A binder for this site has to cover aromatic and aliphatic side chains while accommodating the charged groups among them. Burying the first kind is usually favorable, but burying a charge without a partner is costly. The surface, built from helices, strands and loops, belongs to a GIY-YIG nuclease family protein from Sphingomonadales.

Target sequence: MEKGGWVYIMANRYRGGMYVGVSADLIRRVHRHRTGEGSAHVAERDKTMLVYAERHEEIEQAIVREKRIKRWRREWKFALIEEENPDWRDLWEVWFSKE

Starting nanobody: EVQLVESGGGVVQPGGSLRLSCAASGFTFSIDSMYWYRQAAGIERELIASISSGGTTEYVDSVKGRFTISRDNSENTMYLQMNSLRAEDTGLYYCAALEAPTRGIITNPYLYWGQGTLVTVSS

Predicted structure:
């Protein structure tokens, strides 16, 4: 059984379109968003910047959290992102790119 | 200061098998997902296999059915069993591991990399 899970937000630009997701494997899932690999739903297609992520010890907790965040007003999602990422930096580039 | 040490690379003939290992040590938080990447000459480093902390695996199509990723969480070690090797599998194989807090907002997760282990498939 999955032990942990990630809730994450992808965006297409500063305060732009957003996609909220949940995954047991953050890097693999974000890689799919960035490359368009796999399911290329219209709602996900242009959102290639990782702007937010939070980890939960249990995947079930992440799923509940993700469902709640999906219903939030845009302004609440902005506040969540901007608490630690006020400039909406692409966290993929900051955290995971090897340079 | 997480350290990842790969081993098991070598020279094999097409159709052969190799088993790679990646041992993680020195982590402060928990190791989340672990990954195998490979890099052939002139090509960008490619994510080929992943395994979550709960054991869920994913593979790129080019290795699916031939490679198997596994992990032993009690030893913090990940493995890649490579079967039916082809010349196209030649390259430097890196392990990577995501260190993250057990819960809460992630302010600074970190992806650590090993030094790589060379796999050469030639007749």
């Amino acid at each position: 059984m999955e032990k942990g899970g990630w809730v994450y937000i992808m965006a297409n630009r500063y305060r732009g379109g957003m996609y909220v997701g949940v995954s047991a494997d953050l890097i693999r899932r974000v890689h799919r968003h960035r490359t368009g690999e796999g399911s290329a739903h219209v709602a996900e297609r242009d959102k290639t910047m990782l702007v937010y992520a939070e980890r939960h010890e249990e995947i079930e907790q992440a799923i509940v959290r993700e469902k709640r965040i999906k219903r939030w007003r845009r302004e609440w999602k902005f506040a969540l992102i901007e608490e630690e990422n006020p400039d909406w930096r692409d966290l993929w580039e900051v955290w995971f790119s090897k340079e | 200061e997480v350290q990842l040490v790969e081993s098991g690379g070598g020279v094999v003939q097409p159709g052969g098998s190799l088993r790679l290992s990646c041992a993680a040590s020195g982590f402060t938080f928990s190791i989340d997902s672990m990954y195998w990447y490979r890099q052939a000459a002139g090509i960008e480093r490619e994510l080929i296999a992943s395994i979550s902390s709960g054991g869920t695996t994913e593979y790129v199509d080019s290795v699916k059915g031939r490679f198997t990723i596994s992990r032993d969480n009690s030893e913090n070690t990940m493995y890649l069993q490579m079967n039916s090797l082809r010349a196209e599998d030649t390259g430097l194989y890196y392990c990577a591991a995501l260190e993250a807090p057990t819960r809460g907002i992630i302010t600074n997760p970190y992806l650590y990399w090993g030094q790589g282990t060379l796999v050469t498939v030639s007749s």

Numbering runs sequentially along each chain and follows no antibody scheme. All structures and outcomes here are computed, with each verdict resting on a predicted interface and not on a measurement.

Each step edits the reference, meaning the best binder so far, which is initially the starting nanobody. Its Asp32, in CDR1, forms a salt bridge with target Arg55, and its Tyr35 hydrogen bonds to target Asp25. In CDR3, its Leu98, Pro109 and Leu111 together cover target Trp6, Ile27, Trp95 and Phe96.

## Step 1: Positions 101 and 106

Changing proline 101 to isoleucine and isoleucine 106 to proline leaves computed binding about level. Either residue at 101 only grazes target Arg55. Binder Ile106 lies against target Trp6, Glu54 and Arg55, whereas proline, in a shifted pose, just reaches target Glu84. The contacts do not explain why this loss is tolerated. Neither edit is kept.

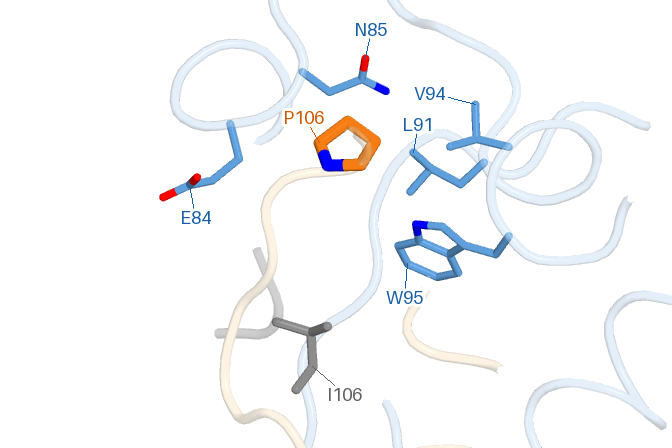
Isoleucine 106 to proline near target Glu84, Asn85 and Leu91, with the old binder overlaid on the new pose (old side chain gray, new orange, target blue). Only one of the repeated predictions is pictured each time, with dashes for its possible hydrogen bonds; the discussion ignores those that don't recur across predictions.

## Step 2: Position 110

With tyrosine 110 to threonine, computed binding goes up. The tyrosine has no stable partner, and threonine merely brushes target Trp95, so the benefit is probably indirect. The pose shifts and trades some contacts for others: binder Tyr37 meets target Phe96, binder Ser50 hydrogen bonds to target Arg28, and binder Leu98 reaches target Leu26. This design becomes the reference.

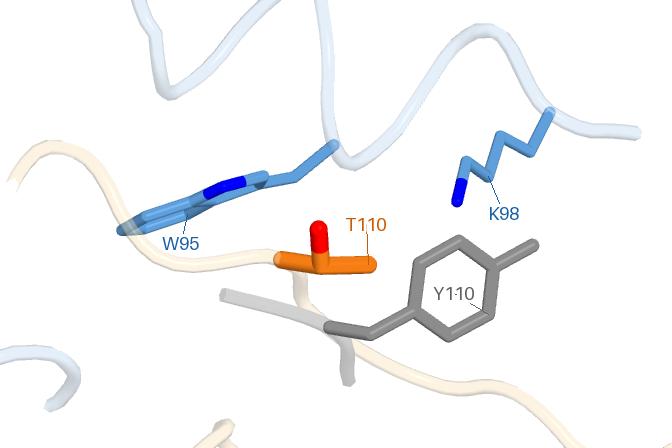
Tyrosine 110 to threonine beside target Trp95 and Lys98.

## Step 3: Positions 104 and 109

Glycine 104 to asparagine with proline 109 to phenylalanine sends computed binding down. The asparagine touches target His56 but lacks glycine's backbone hydrogen bond to target Glu57. Phenylalanine covers more surface, yet loses the backbone bond to target Trp95, and neighboring binder Asn108 leaves target Leu91. The added bulk may unseat the loop. The reference stands.

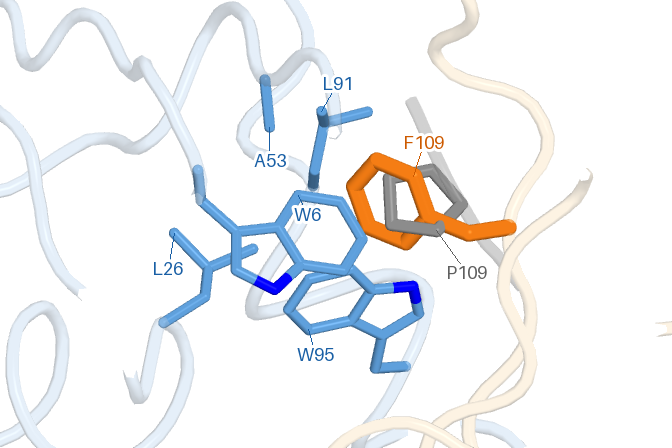
Proline 109 to phenylalanine among target Trp6, Leu26, Ala53 and Trp95.

## Step 4: Positions 32 and 110

After aspartate 32 to arginine and threonine 110 to phenylalanine, computed binding goes down sharply. No reliable pose emerges. Arginine would replace the salt bridge to target Arg55 with repulsion, while phenylalanine restores a ring where removing one helped. Either could be responsible, and both are discarded.

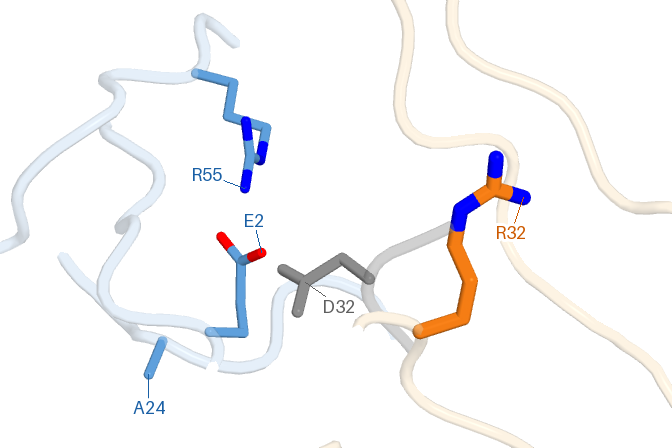
Aspartate 32 to arginine with target Glu2, Ala24 and Arg55.

## Step 5: Positions 107 and 109

Threonine 107 to histidine and proline 109 to tryptophan together bring computed binding down. Histidine gives up threonine's hydrogen bond to target Glu84 and its packing against target Tyr52 and Glu54. Tryptophan finds nonpolar partners but, like phenylalanine, loses the backbone bond to target Trp95. Larger rings apparently fail to repay the lost polar contacts, and the reference stays.

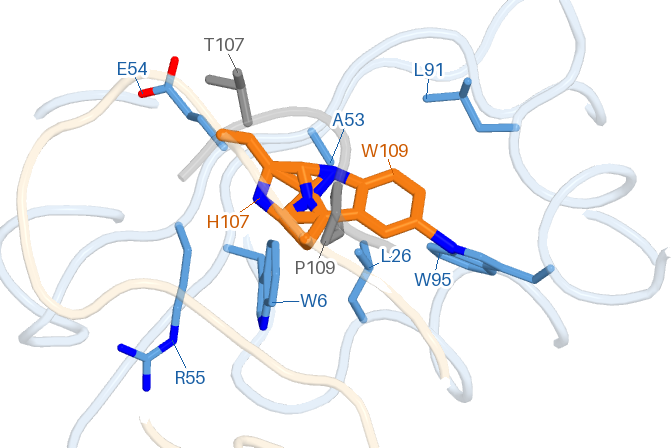
Proline 109 to tryptophan and threonine 107 to histidine near target Trp6, Ala53, Leu91 and Trp95.

## Step 6: Positions 35 and 99

When tyrosine 35 to lysine accompanies glutamate 99 to aspartate, computed binding goes far down. The tyrosine hydrogen bonds to target Asp25 and rests on target Ile27, while the glutamate only skims target Trp6. Lysine might pair with an acid but lacks a flat packing face. Without a dependable pose that remains conjecture. Both edits are dropped.

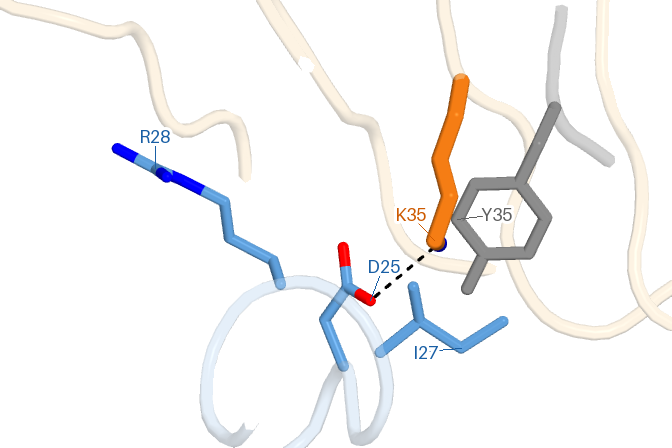
Tyrosine 35 to lysine beside target Asp25, Ile27 and Arg28.

## Step 7: Positions 35 and 100

Tyrosine 35 to asparagine with alanine 100 to aspartate drives computed binding steeply down. The edits remove the ring lying on target Ile27 and put a charge where a methyl group meets target Arg55. The complex cannot be placed with confidence, so there is no evidence of a new salt bridge. The reference is retained.

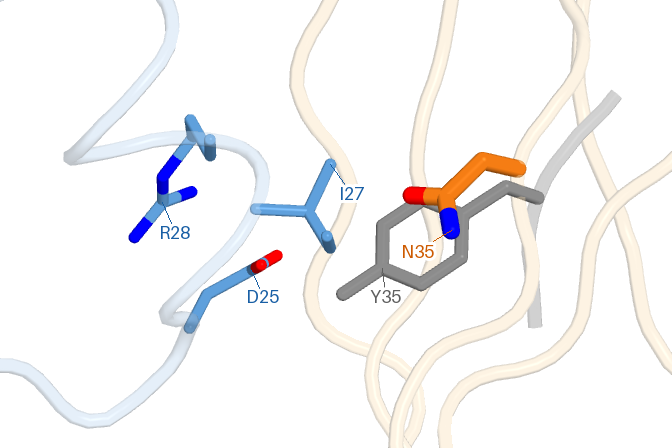
Tyrosine 35 to asparagine beside target Asp25, Ile27 and Arg28.

## Step 8: Positions 98 and 101

Pairing leucine 98 to phenylalanine with proline 101 to glutamate takes computed binding down. Phenylalanine gains target Ile27 and Phe96 but leaves target Trp95, and glutamate loosens proline's contact with target Arg55. The pose moves, undoing the contacts that binder Tyr37 and Ser50 gained in step 2, perhaps to make room for the ring. Neither edit is adopted.

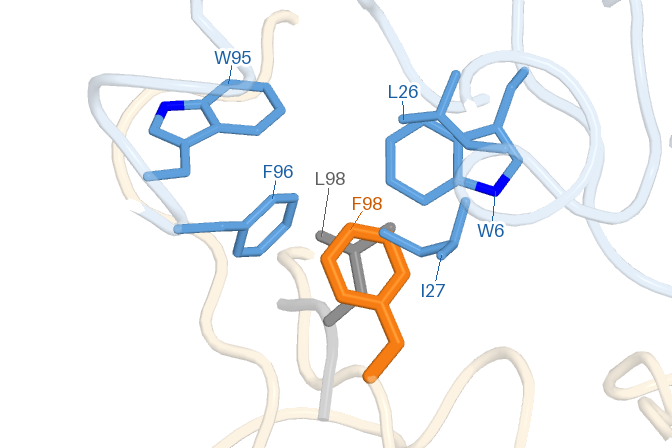
Leucine 98 to phenylalanine among target Trp6, Leu26, Ile27, Trp95 and Phe96.

## Step 9: Positions 35 and 108

With tyrosine 35 to phenylalanine and asparagine 108 to serine, computed binding goes down by a large margin. Phenylalanine still covers target Ile27 but has no hydroxyl for target Asp25. Serine loses asparagine's hydrogen bonds to the backbone of target Ala53 and its contact with target Leu91. The two losses cannot be weighed separately, and the pair is rejected.

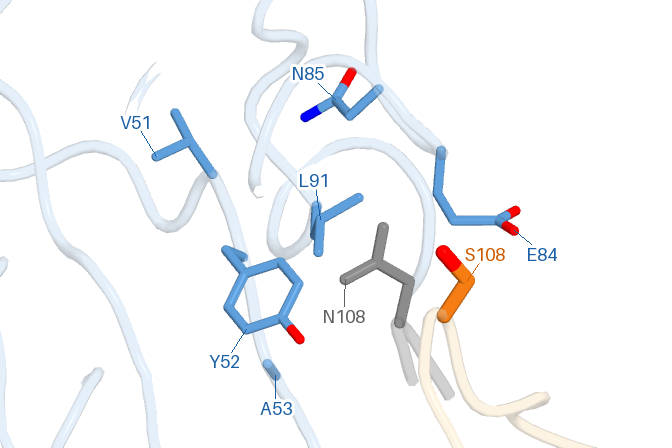
Asparagine 108 to serine near target Ala53, Glu84 and Leu91.

## Step 10: Positions 100 and 103

Alanine 100 to glutamate plus arginine 103 to histidine moves computed binding down. Despite its opposite charge, glutamate hardly reaches target Arg55. Histidine settles against target Glu57, but in the altered pose binder Leu98 leaves target Trp6 and Leu26, and binder Asp61 nears the like charge of target Glu37. These costs plausibly dominate, and the reference holds.

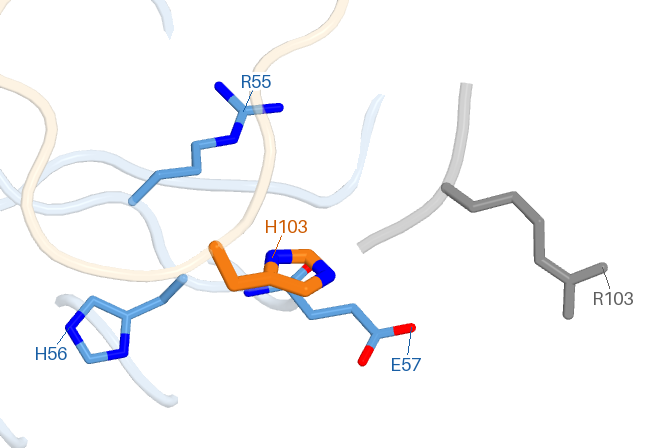
Arginine 103 to histidine by target Arg55, His56 and Glu57, with the old binder overlaid on the new pose.

## Step 11: Positions 59 and 100

On changing tyrosine 59 to asparagine and alanine 100 to asparagine, computed binding goes down. Binder position 59 loses only a faint contact with target Arg28, and binder Asn100 adds a hydrogen bond to target Arg55. The contacts do not account for the decline. Both edits are set aside.

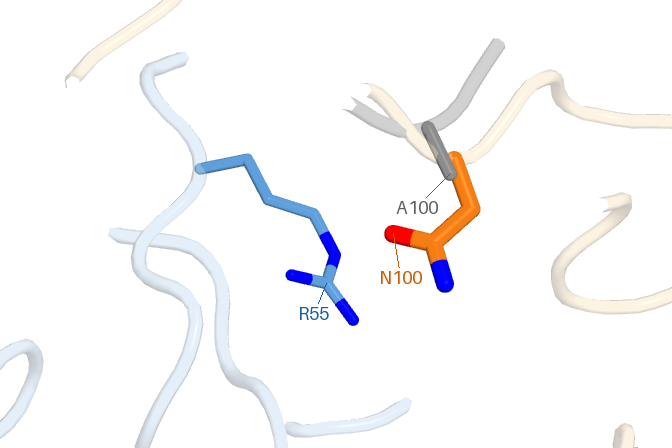
Alanine 100 to asparagine next to target Arg55.

## Step 12: Positions 59 and 108

Tyrosine 59 to aspartate with asparagine 108 to histidine brings computed binding down. Binder position 59 remains peripheral. Histidine keeps the main-chain bond to target Ala53 and contacts target Tyr52, Glu84, Asn85 and Leu91, but asparagine's side-chain hydrogen bond disappears, as does one from binder Ser52 to target Glu2. Which edit matters is unclear, and neither is kept.

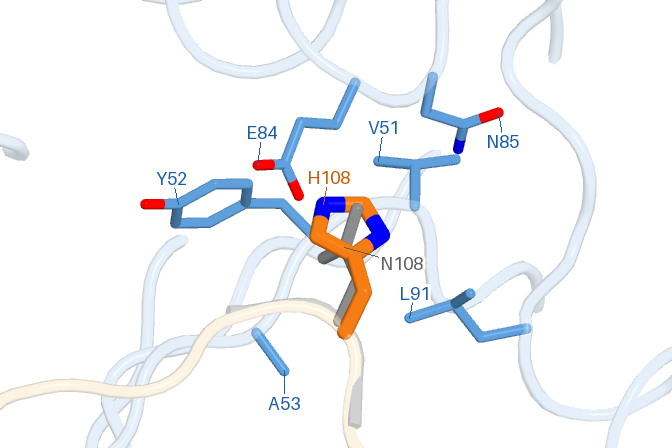
Asparagine 108 to histidine among target Tyr52, Ala53, Glu84, Asn85 and Leu91.

## Step 13: Positions 104 and 109

Following glycine 104 to alanine and proline 109 to asparagine, computed binding goes down. Alanine forfeits the backbone bond to target Glu57. Asparagine finds no lasting partner where proline sat against target Trp6 and Trp95, suggesting that an amide is a poor substitute for a nonpolar ring here. The reference is unchanged.

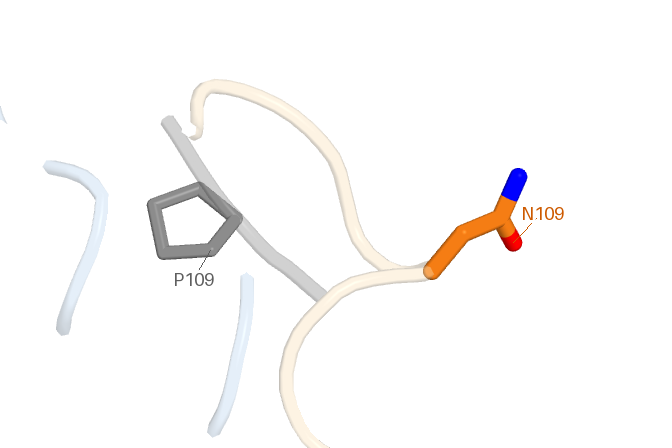
Proline 109 to asparagine, with the old binder overlaid on the new pose and no target residue near enough to draw.

## Step 14: Positions 100 and 105

Alanine 100 to isoleucine together with isoleucine 105 to valine sends computed binding down. Binder position 100 still touches target Arg55, while position 105 exchanges target His56 for target Glu54. These modest changes offer no clear cause, and the pair is dropped.

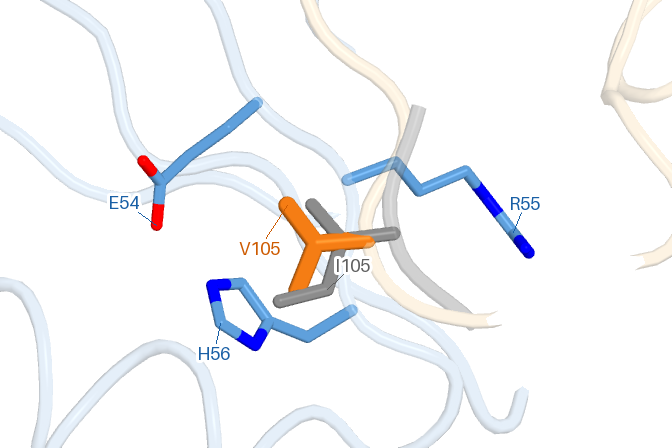
Isoleucine 105 to valine near target Glu54, Arg55 and His56.

## Step 15: Position 100

With alanine 100 to isoleucine alone, computed binding goes down, so this edit is unfavorable even without the valine. Contact with target Arg55 persists, but binder Leu98 loses target Leu26. In this version of CDR3, the branched side chain may disturb nearby packing. The reference keeps alanine.

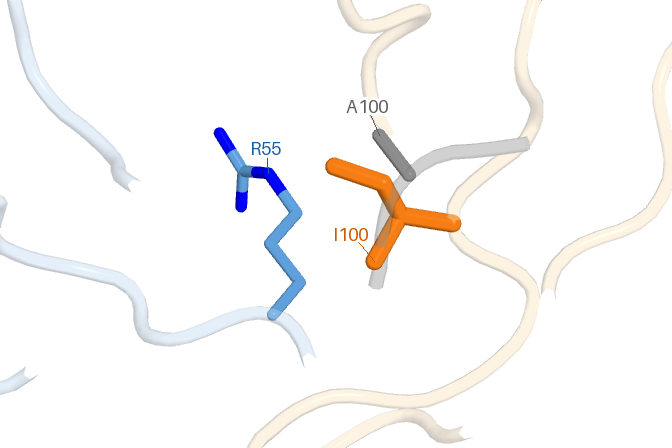
Alanine 100 to isoleucine next to target Arg55.

## Step 16: Positions 35 and 106

Tyrosine 35 to asparagine and isoleucine 106 to leucine leave computed binding essentially unchanged. Asparagine loses the hydrogen bond to target Asp25, and leucine lets go of target Trp6 and Arg55. A shifted pose may compensate, bringing binder Leu47 onto target His31 and binder Leu98 onto target Phe96. The tyrosine is thus replaceable in at least one setting, though neither edit is carried forward.

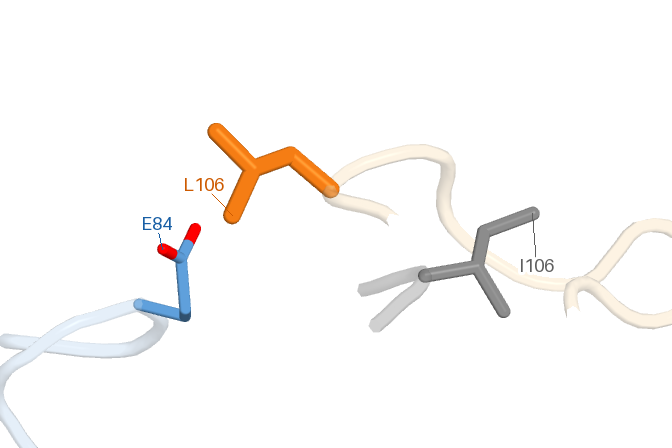
Isoleucine 106 to leucine near target Glu84, with the old binder overlaid on the new pose.

## Step 17: Positions 106 and 108

When isoleucine 106 to proline joins asparagine 108 to leucine, computed binding goes up sharply. Leucine nestles among target Tyr52, Glu84, Asn85 and Leu91, and proline rests against the same glutamate. Hydrogen bonds to target Ala53 and Arg55 are lost, so nonpolar burial, perhaps with a stiffer loop, seems to outweigh them. Neither edit is tested alone, and both enter the new reference.

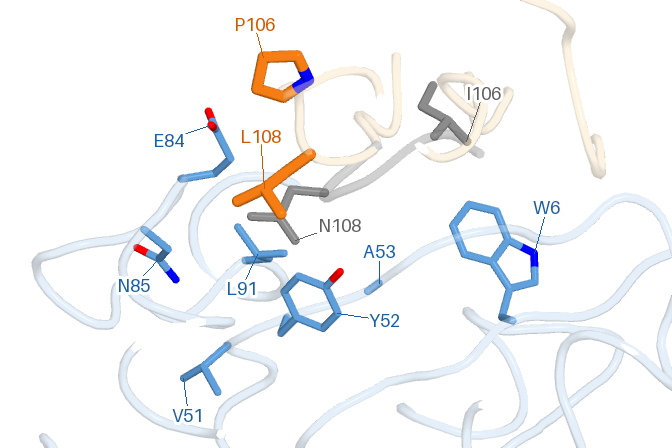
Asparagine 108 to leucine and isoleucine 106 to proline with target Tyr52, Glu84, Asn85 and Leu91.

## Step 18: Positions 53 and 100

Serine 53 to arginine with alanine 100 to isoleucine takes computed binding up. Local contacts do not explain this, since the arginine approaches the like charge of target Arg55 and isoleucine loses alanine's contact with target Trp6. The gain may arise elsewhere: binder Tyr37 and Leu47 now press on target His31, and binder Pro101 on target Trp6. Isoleucine was unfavorable in step 15, so its partner edit or the remodelled loop probably matters. Both edits are kept.

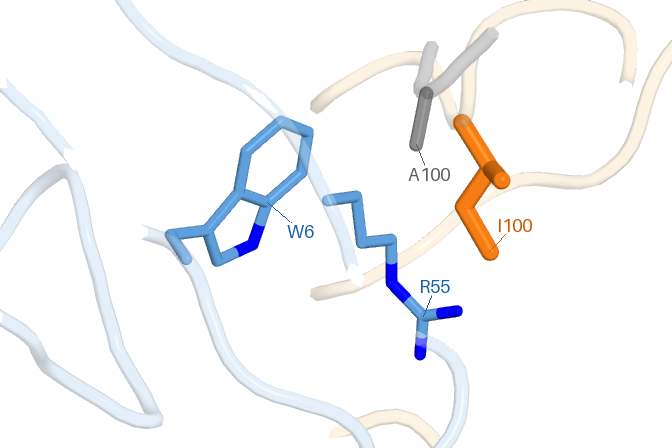
Alanine 100 to isoleucine with target Trp6 and Arg55.

## The resulting design

The best design overall comes from step 18 and carries Arg53, Ile100, Pro106, Leu108 and Thr110. Its computed binding is far above that of the start, and its interface is predicted with confidence.

Final sequence: EVQLVESGGGVVQPGGSLRLSCAASGFTFSIDSMYWYRQAAGIERELIASISRGGTTEYVDSVKGRFTISRDNSENTMYLQMNSLRAEDTGLYYCAALEIPTRGIPTLPTLYWGQGTLVTVSS

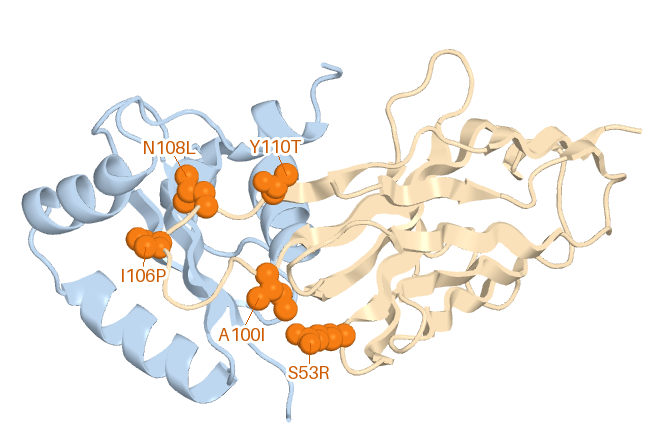
The whole final complex, with the target pale blue, the binder pale orange and side chains that differ from the start as orange spheres.

## What this target wants

The predictions favor medium-sized nonpolar side chains at the heart of CDR3. Binder Leu98, Pro109 and Leu111 cover the patch formed by target Trp6, Leu26, Ile27, Trp95 and Phe96. Binder Leu108, introduced with Pro106, extends the interface over target Tyr52 and Leu91, and threonine is preferred to tyrosine at binder position 110. Framework residues Tyr37, Leu47 and Trp113 of the binder add packing around target His31 and Phe96.

Around this core, the favored binder supplies matched polar groups: an acid at 32 for target Arg55, a hydroxyl-bearing ring at 35 for target Asp25 and Ile27, and a small hydroxyl at 50 for target Arg28.

The predictions disfavor designs that enlarge binder Leu98, replace its Pro109 or Gly104, or reverse its charge at 32, although all of that evidence comes from paired edits. Designs offering target Arg55 an acid or amide from binder position 100 also fare poorly, and isoleucine there depends on context. An added contact is best judged together with what it displaces across the rest of the interface.